Tuning a nanobody against a Streptomyces SUKH-4 immunity protein

The target is a SUKH-4 immunity protein from a Streptomyces toxin-antitoxin system.

Target sequence: MGLPAFTGAEMSLVAVAEQGLTELTAEEVWGDGGSSPYYLLGTWLDGRIVLHGDSGAVHRLPAEGEEDDSDPQVAASLGQFVTMLQNYISGRCLLPMASSRTEREDVRDEIEDSLTAIDEGGGASRAWTYALHDND

Starting nanobody: QVQLVESGGGLVQPGGSLRLSCAASGFTFSIYRMYWVRQAPGKGPEWLSHMYVVGNEAKYTDSVKGRFTISRDNAKNTLYLQMNSLKPDDTAVYYCVALHRGRRRVDYWGQGTQVTVSS

Predicted structure:
Amino acid sequence: MGLPAFTGAEMSLVAVAEQGLTELTAEEVWGDGGSSPYYLLGTWLDGRIVLHGDSGAVHRLPAEGEEDDSDPQVAASLGQFVTMLQNYISGRCLLPMASSRTEREDVRDEIEDSLTAIDEGGGASRAWTYALHDND
Amino acid sequence: QVQLVESGGGLVQPGGSLRLSCAASGFTFSIYRMYWVRQAPGKGPEWLSHMYVVGNEAKYTDSVKGRFTISRDNAKNTLYLQMNSLKPDDTAVYYCVALHRGRRRVDYWGQGTQVTVSS
């Protein structure tokens, strides 16, 4: 079972059809000791997206040079992450239909509401917030 | 100016069907949540059904689930409510509502259409 291939919103996901995901140690992810494995899913905003092997949560790690993120979770599970991504993509398709800056902000609010309805903490994460409010 | 105009109400026998329409103008219909709300005489409003704009999902209150179907046609700026297996308890004025509750709050209501279910 693999992730859908995706490139967009400065995000790139690996397609895993026949091969396992790249495993990372907790030291590689956090710089300290831990026994939980992590699995590389791709990149987002130049930072890595990883799956926490024990909890199943999806995290976005800061890029090199980016300030640390004390709450890096973007979804509580891979399934939630995929659903949130589908909602984000479909909501982004509504932006050209908006007739004003005010209406575009209304669309962004609707997308945010749909993400936080799936995962309140993850939907408010740094990465999703940037993706929703990128300064066009 | 924003307008929501409901139509398709009327008198129908129990077990019958009606299809309500709501024509929208004065705003970009396709980007707002749409609701059907009804109010029976002497009772408070009952929020029956709605469609989200993101995720394309429809939700229903238990009293109408399985009997009513909400749909929208963005090309025609029209919201629909297909009502089947109507009961006397469905007698009410039915309102179309466009709603947004983010940073800018939007709350547009139609004038309503009467549905009467009586033998």

The site is mostly helical and strongly acidic. Target E103, E105, D106, D109, E110 and D113 lie alongside nonpolar target residues such as M97, A98, V107 and I111. Numbering is sequential along each chain, with no antibody scheme, and residues belong to the nanobody unless marked as the target's. All structures and binding effects here are computed, not measured, and may be mistaken.

At the start, I31 in CDR1 and V54 in CDR2 supply nonpolar packing, while R33 in CDR1 and R103 and R104 in CDR3 form salt bridges. Each round makes substitutions in the running best and is compared with it.

1. H100N, G102N and R103D, all in CDR3, make the nanobody far more likely to bind, by the model. The pose shifts, and position 100 trades a hydrogen bond with target E110 for one with target T102. Where glycine only grazed the surface, N102 lies against target T102 and E105 and hydrogen-bonds to target D109. D103 gives up arginine's bonds to target D109 and rests on target T102. Short polar side chains may fit this stretch better, and all three are carried forward.

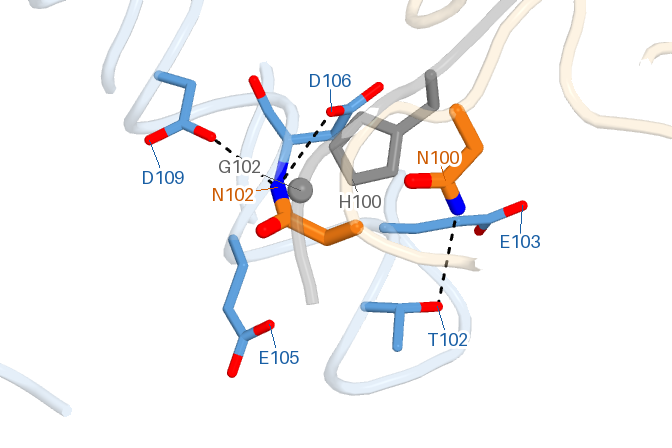
H100N and G102N near target T102, D106 and D109, with the old binder laid onto the new pose, old side chains gray, new ones orange and target residues blue. Only one of the repeated predictions is pictured each time, with dashes for its possible hydrogen bonds; only those that persist from model to model count as bonds in the text.

2. With R33V, R101L and D103Y, predicted binding becomes far less likely. R33 and its CDR3 partner R101 both form salt bridges with target E110 and D113, which valine and leucine cannot do. Lost charge pairing is a plausible cause, but the variant has no reliable pose to inspect.

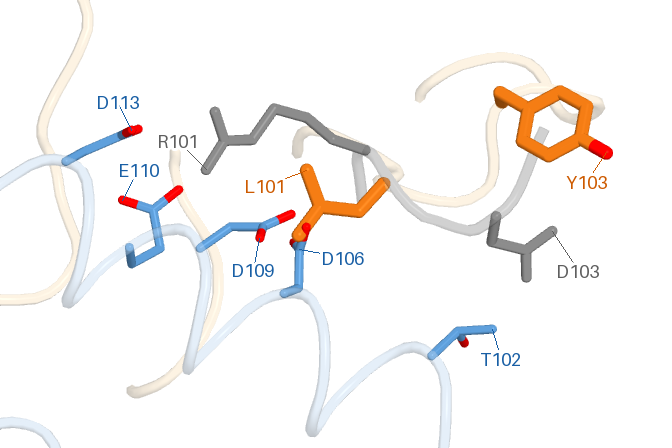
R101L and D103Y laid onto the earlier pose, near target T102, D106, E110 and D113.

3. S30A in CDR1 and E57I in CDR2 raise the modelled likelihood of binding. Position 30 stays at the fringe, near target M97. E57 had no stable contact, whereas I57 packs against target S114, and Y52 now meets target D113 and S114. Added packing and one less negative charge near an acidic surface may both help. This becomes the running best.

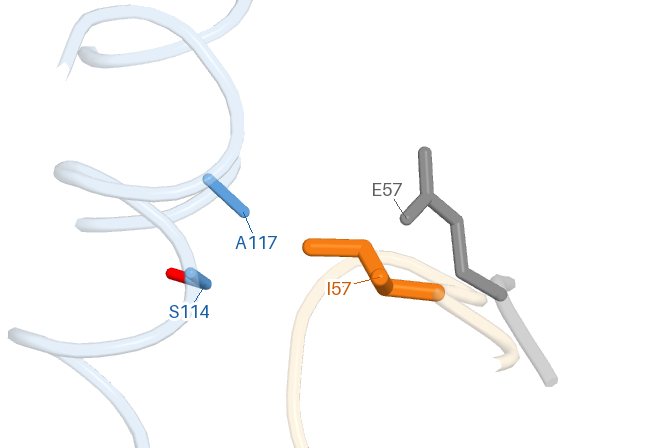
E57I beside target S114 and A117.

4. N100Y and D103R leave the design far less likely to bind, by the model. The short originals sit against target D106 and T102, respectively. Their bulkier replacements may crowd that area, although no dependable pose emerges to show it.

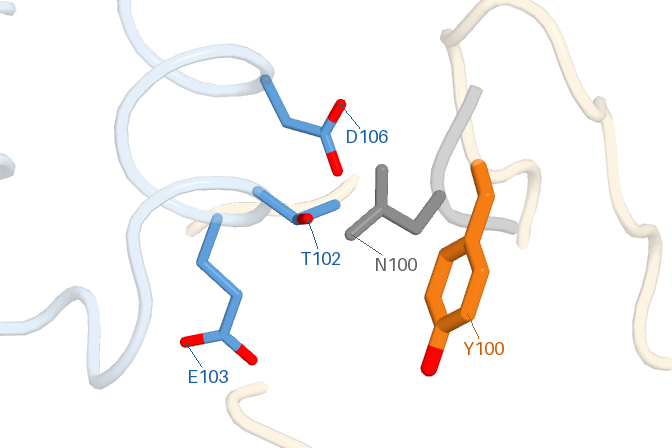
N100Y with target T102, E103 and D106.

5. The model rates R33M with R101Y far less likely to bind, and cannot place the variant with confidence. Both replacements are sizeable but uncharged, so neither can keep the salt bridges to target E110 and D113. Together with round 2, this suggests that bulk cannot stand in for the arginine pair.

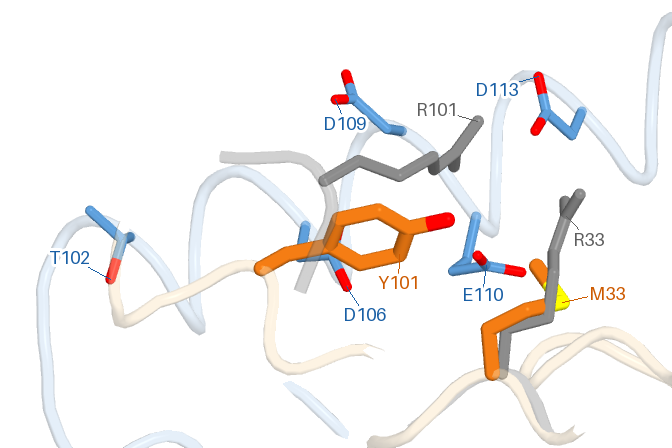
R101Y and R33M laid onto the earlier pose, near target D106, E110 and D113.

6. R101K and D103Y sharply lower the predicted chance of binding. R101 pairs with target D106, E110 and D113, but lysine retains only the last, and Y103 loses contact with target T102. Arginine's broad guanidinium group may span several carboxylates better than lysine's amine, though the tyrosine could share the blame.

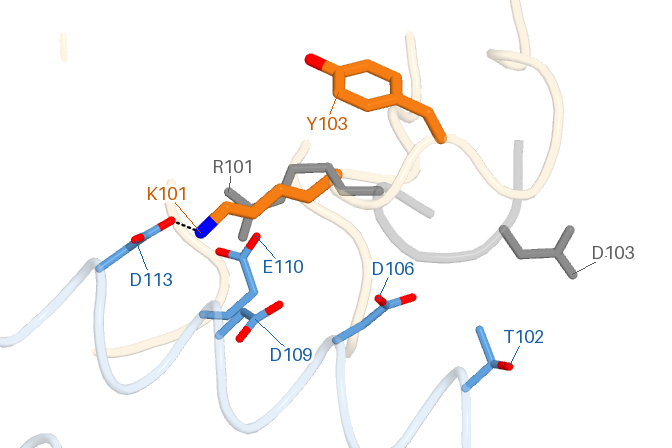
R101K and D103Y near target T102, D106, E110 and D113.

7. After I31N, Y32K and N100E, binding is computed to be far less likely, and the pose is uncertain. I31 had nestled among target M97, A98, E103 and V107, with Y32 hydrogen-bonded to target E103. Asparagine probably suits that largely nonpolar patch poorly, and E100 would bring a like charge toward target D106.

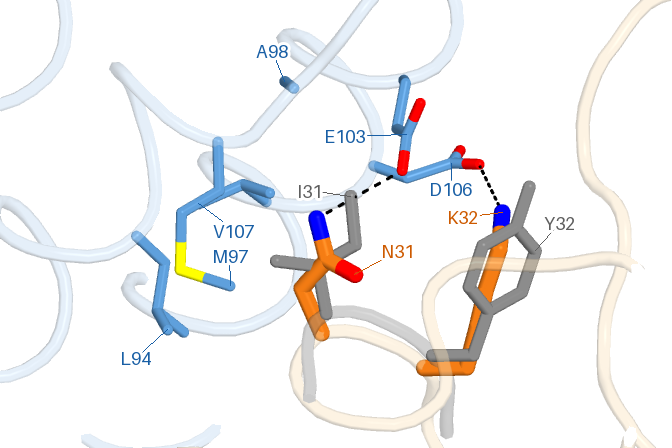
I31N and Y32K near target M97, A98, E103 and V107.

8. I31V paired with N100D is far less likely to bind, by the model. Valine offers one carbon less to the patch around target M97, while aspartate puts a charge where a neutral amide touched target D106. Either could matter, but without a trustworthy pose both explanations are tentative.

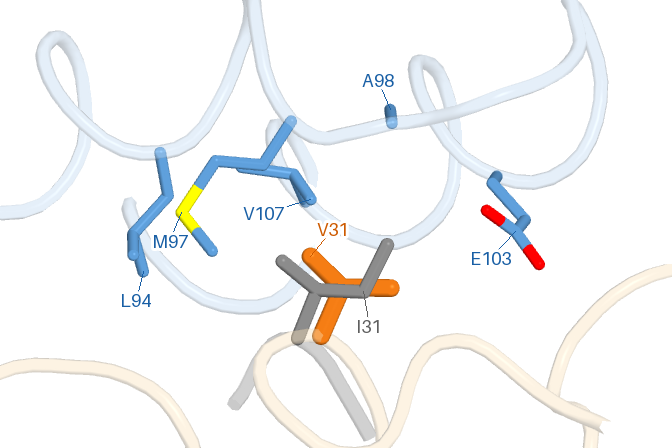
I31V facing target M97, A98, E103 and V107.

9. N100R and N102G make predicted binding less likely. R100 gains salt bridges to target E103 and D106, but glycine forfeits N102's packing and its hydrogen bonds to target D106 and D109. CDR1 also loses contacts with target M97, A98 and E103. New salt bridges apparently do not repay the losses around them.

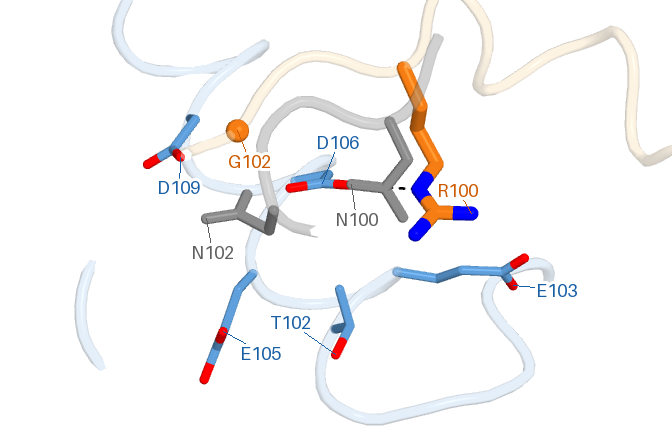
N100R and N102G alongside target T102, E103, D106 and D109.

10. Combining M34A with N102G makes binding far less likely, by the model. Glycine again only brushes target D106, and I31 and Y32 lose contacts. Position 34 has no lasting contact with the target in either form, so any effect of alanine may come through weaker internal support for CDR1.

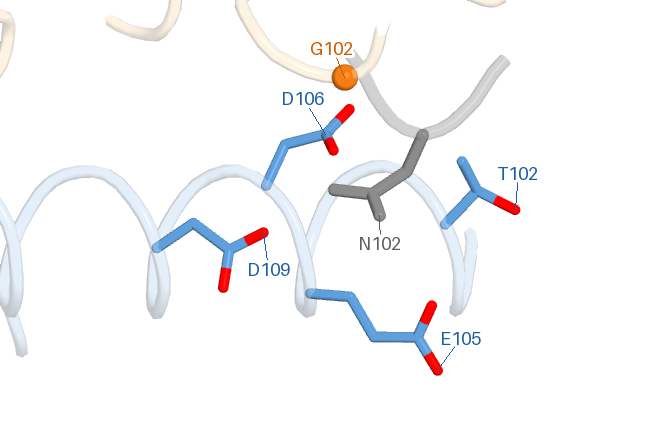
N102G beside target T102, E105, D106 and D109.

11. The computed likelihood of binding falls steeply with V54I and N100R. I54 touches the same residues as valine, including target N87 and I111, and R100 again pairs with target E103 and D106. Meanwhile I31, Y32 and Y52 each lose some packing, which suggests that the larger side chains disturb the surrounding fit.

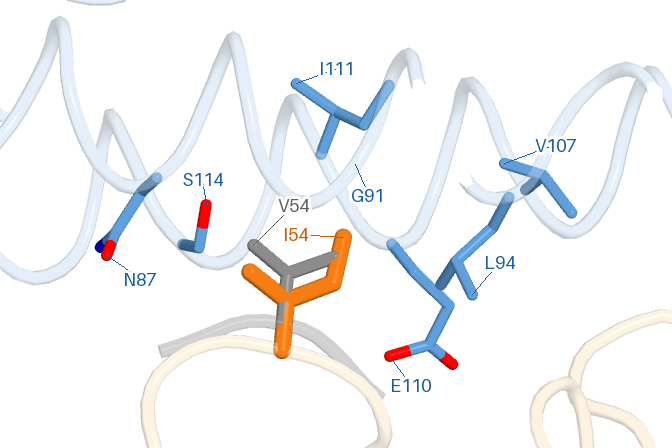
V54I among target N87, G91, E110, I111 and S114.

12. V53T and N102T give a design the model finds far less likely to bind. In CDR2, T53 keeps valine's packing and backbone hydrogen bond to target E110 and adds a side-chain bond. T102 in the nanobody preserves packing but loses the hydrogen bonds to target D106 and D109, perhaps because it lacks asparagine's reach.

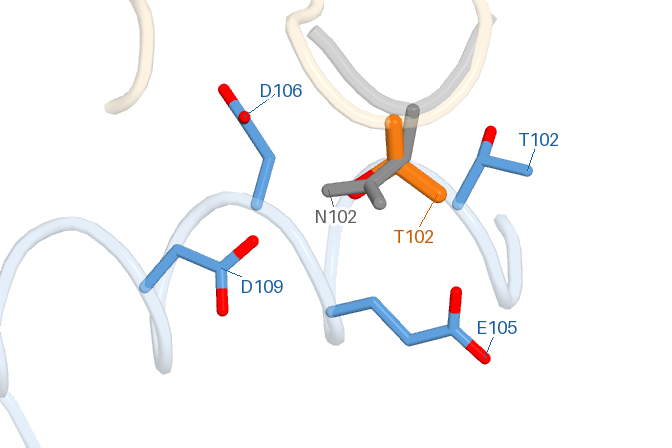
N102T with target T102, E105, D106 and D109.

13. With I31L, Y52S and D103F, the nanobody is far less likely to bind, by the model. Leucine changes the shape presented to target M97 and V107, serine removes the ring lying on target D113 and S114, and phenylalanine adds bulk by target T102. No convincing pose results, and the effects cannot be separated.

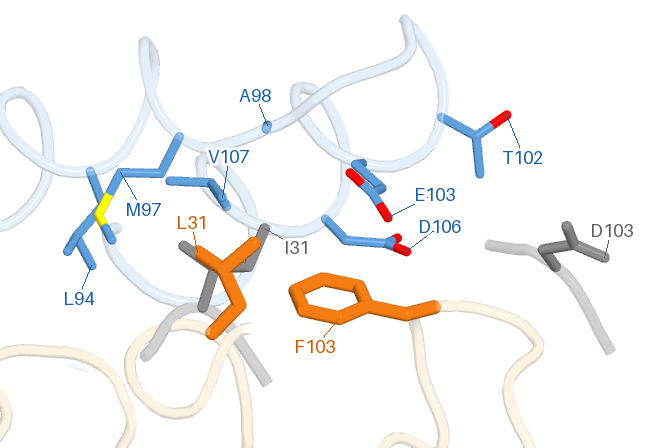
I31L and D103F near target M97, A98, T102 and V107.

14. Y52H and V106I make binding more likely in the prediction. H52 only skims target E110 and D113, where tyrosine had packed against target D113 and S114, and CDR3 position 106 still has no steady contact. Elsewhere, N100 engages target T102 and N102 adds a backbone hydrogen bond to target D106, while R101 loses its salt bridge there. The substituted residues' own contacts do not explain the gain, which may be indirect. Both enter the running best.

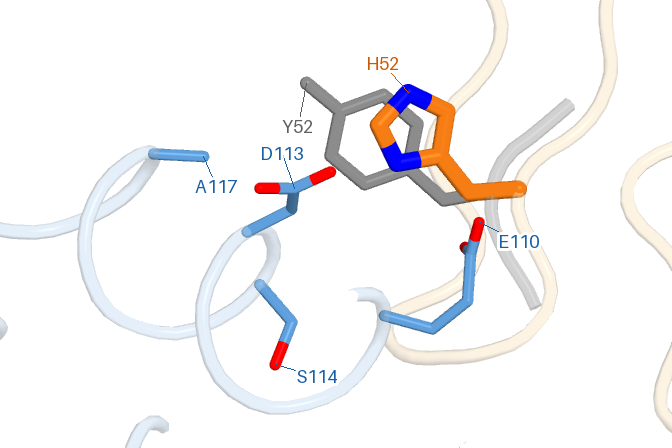
Y52H near target E110, D113 and S114.

15. V53N plus N100S is predicted to be far less likely to bind. N53 keeps valine's contacts with target E110. S100 hydrogen-bonds to target D106 but lets go of target T102, as does N102. Serine may be too short to hold this end of the site.

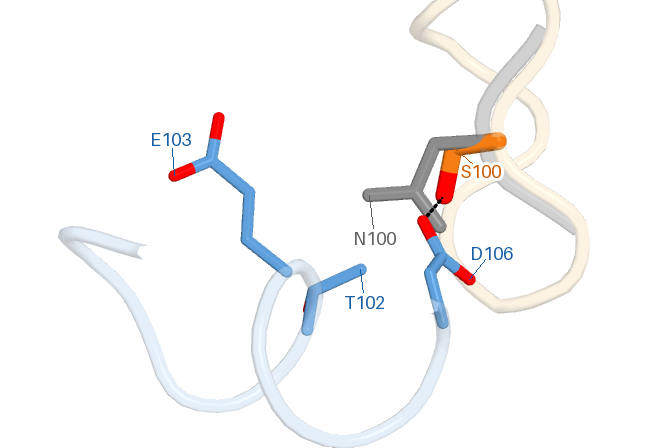
N100S beside target T102, E103 and D106.

16. I57L and N102F reduce the modelled chance of binding. Leucine leaves target S114 and only grazes target A117. F102 packs broadly, but its ring cannot replace asparagine's hydrogen bonds to target D106 and D109. These acids seem to prefer a polar partner, though the lost CDR2 packing may also count.

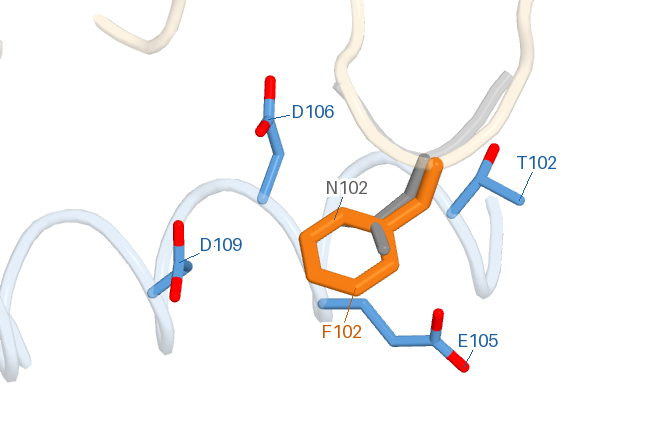
N102F against target T102, E105, D106 and D109.

17. By the model, R33H and V53T make binding far less likely. Histidine, shorter and usually neutral, offers a hydrogen bond to target E110 in place of salt bridges to target E110 and D113. That is a likely cost, but T53, despite its extra hydrogen bond, also featured in round 12's drop and may contribute.

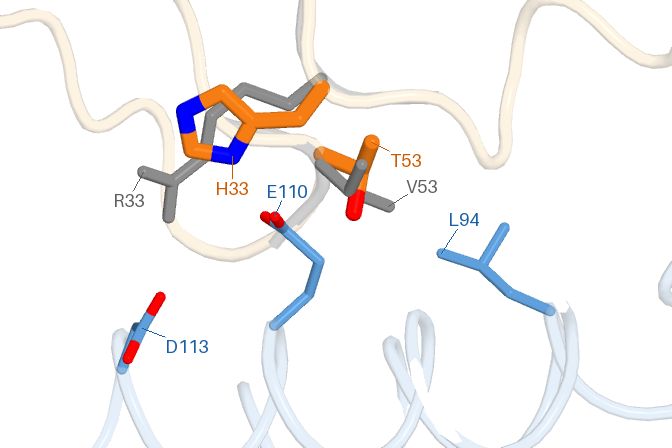
V53T and R33H near target L94, E110 and D113.

18. I57V with L99D greatly lowers the predicted likelihood of binding. The shorter valine loses target S114, and D99 in CDR3 lacks even leucine's faint contact with target D106. Y32 also releases target E103. Reduced packing and extra negative charge near the acidic helix could each be responsible, and the running best is unchanged.

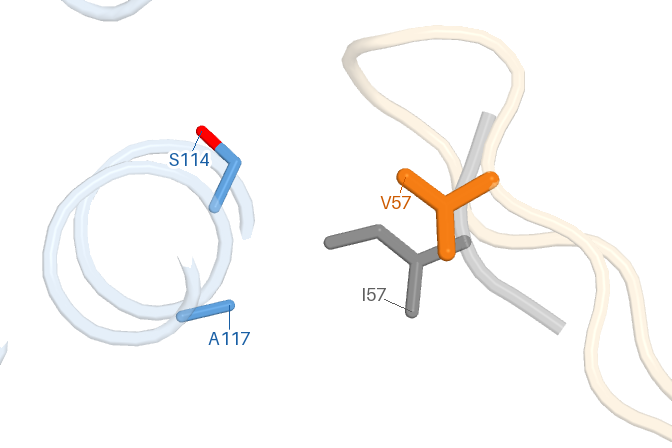
I57V beside target S114 and A117.

The best design overall comes from round 14 and carries S30A, Y52H, E57I, H100N, G102N, R103D and V106I. By the model, it is far more likely to bind than the start, and its interface is confidently predicted.

Final sequence: QVQLVESGGGLVQPGGSLRLSCAASGFTFAIYRMYWVRQAPGKGPEWLSHMHVVGNIAKYTDSVKGRFTISRDNAKNTLYLQMNSLKPDDTAVYYCVALNRNDRRIDYWGQGTQVTVSS

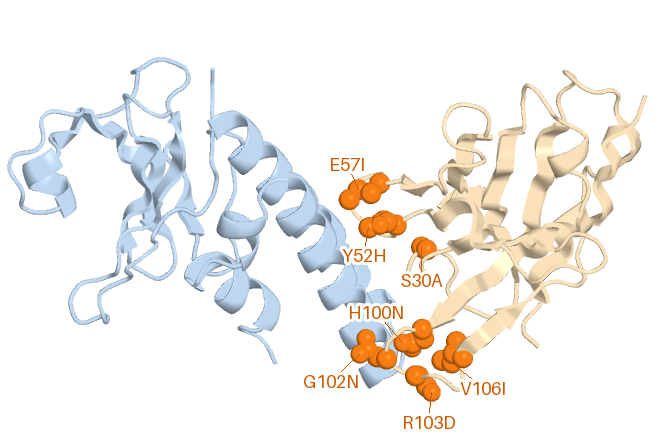
The final complex, with the target pale blue, the nanobody pale orange and side chains that differ from the start as orange spheres.

Every round changes several residues, so preferences at single positions are inferences. Along the acidic helix, the predictions favor arginines at 33 and 101 to pair with target E110 and D113. They favor neutral asparagines at 100 and 102 to hydrogen-bond with target T102, D106 and D109, with the compact D103 resting on target T102.

Around that polar center, they favor closely fitted packing: I31 on target M97, A98 and V107, Y32 on target E103, V53 on target E110, V54 by target N87 and I111, and I57 on target S114. They argue against replacing the arginine pair, putting charge or bulk at 100, removing the amide at 102, enlarging 103, or reshaping the isoleucines at 31 and 57. Even on this acidic target, predicted binding seems to depend more on where a positive charge sits than on how many there are.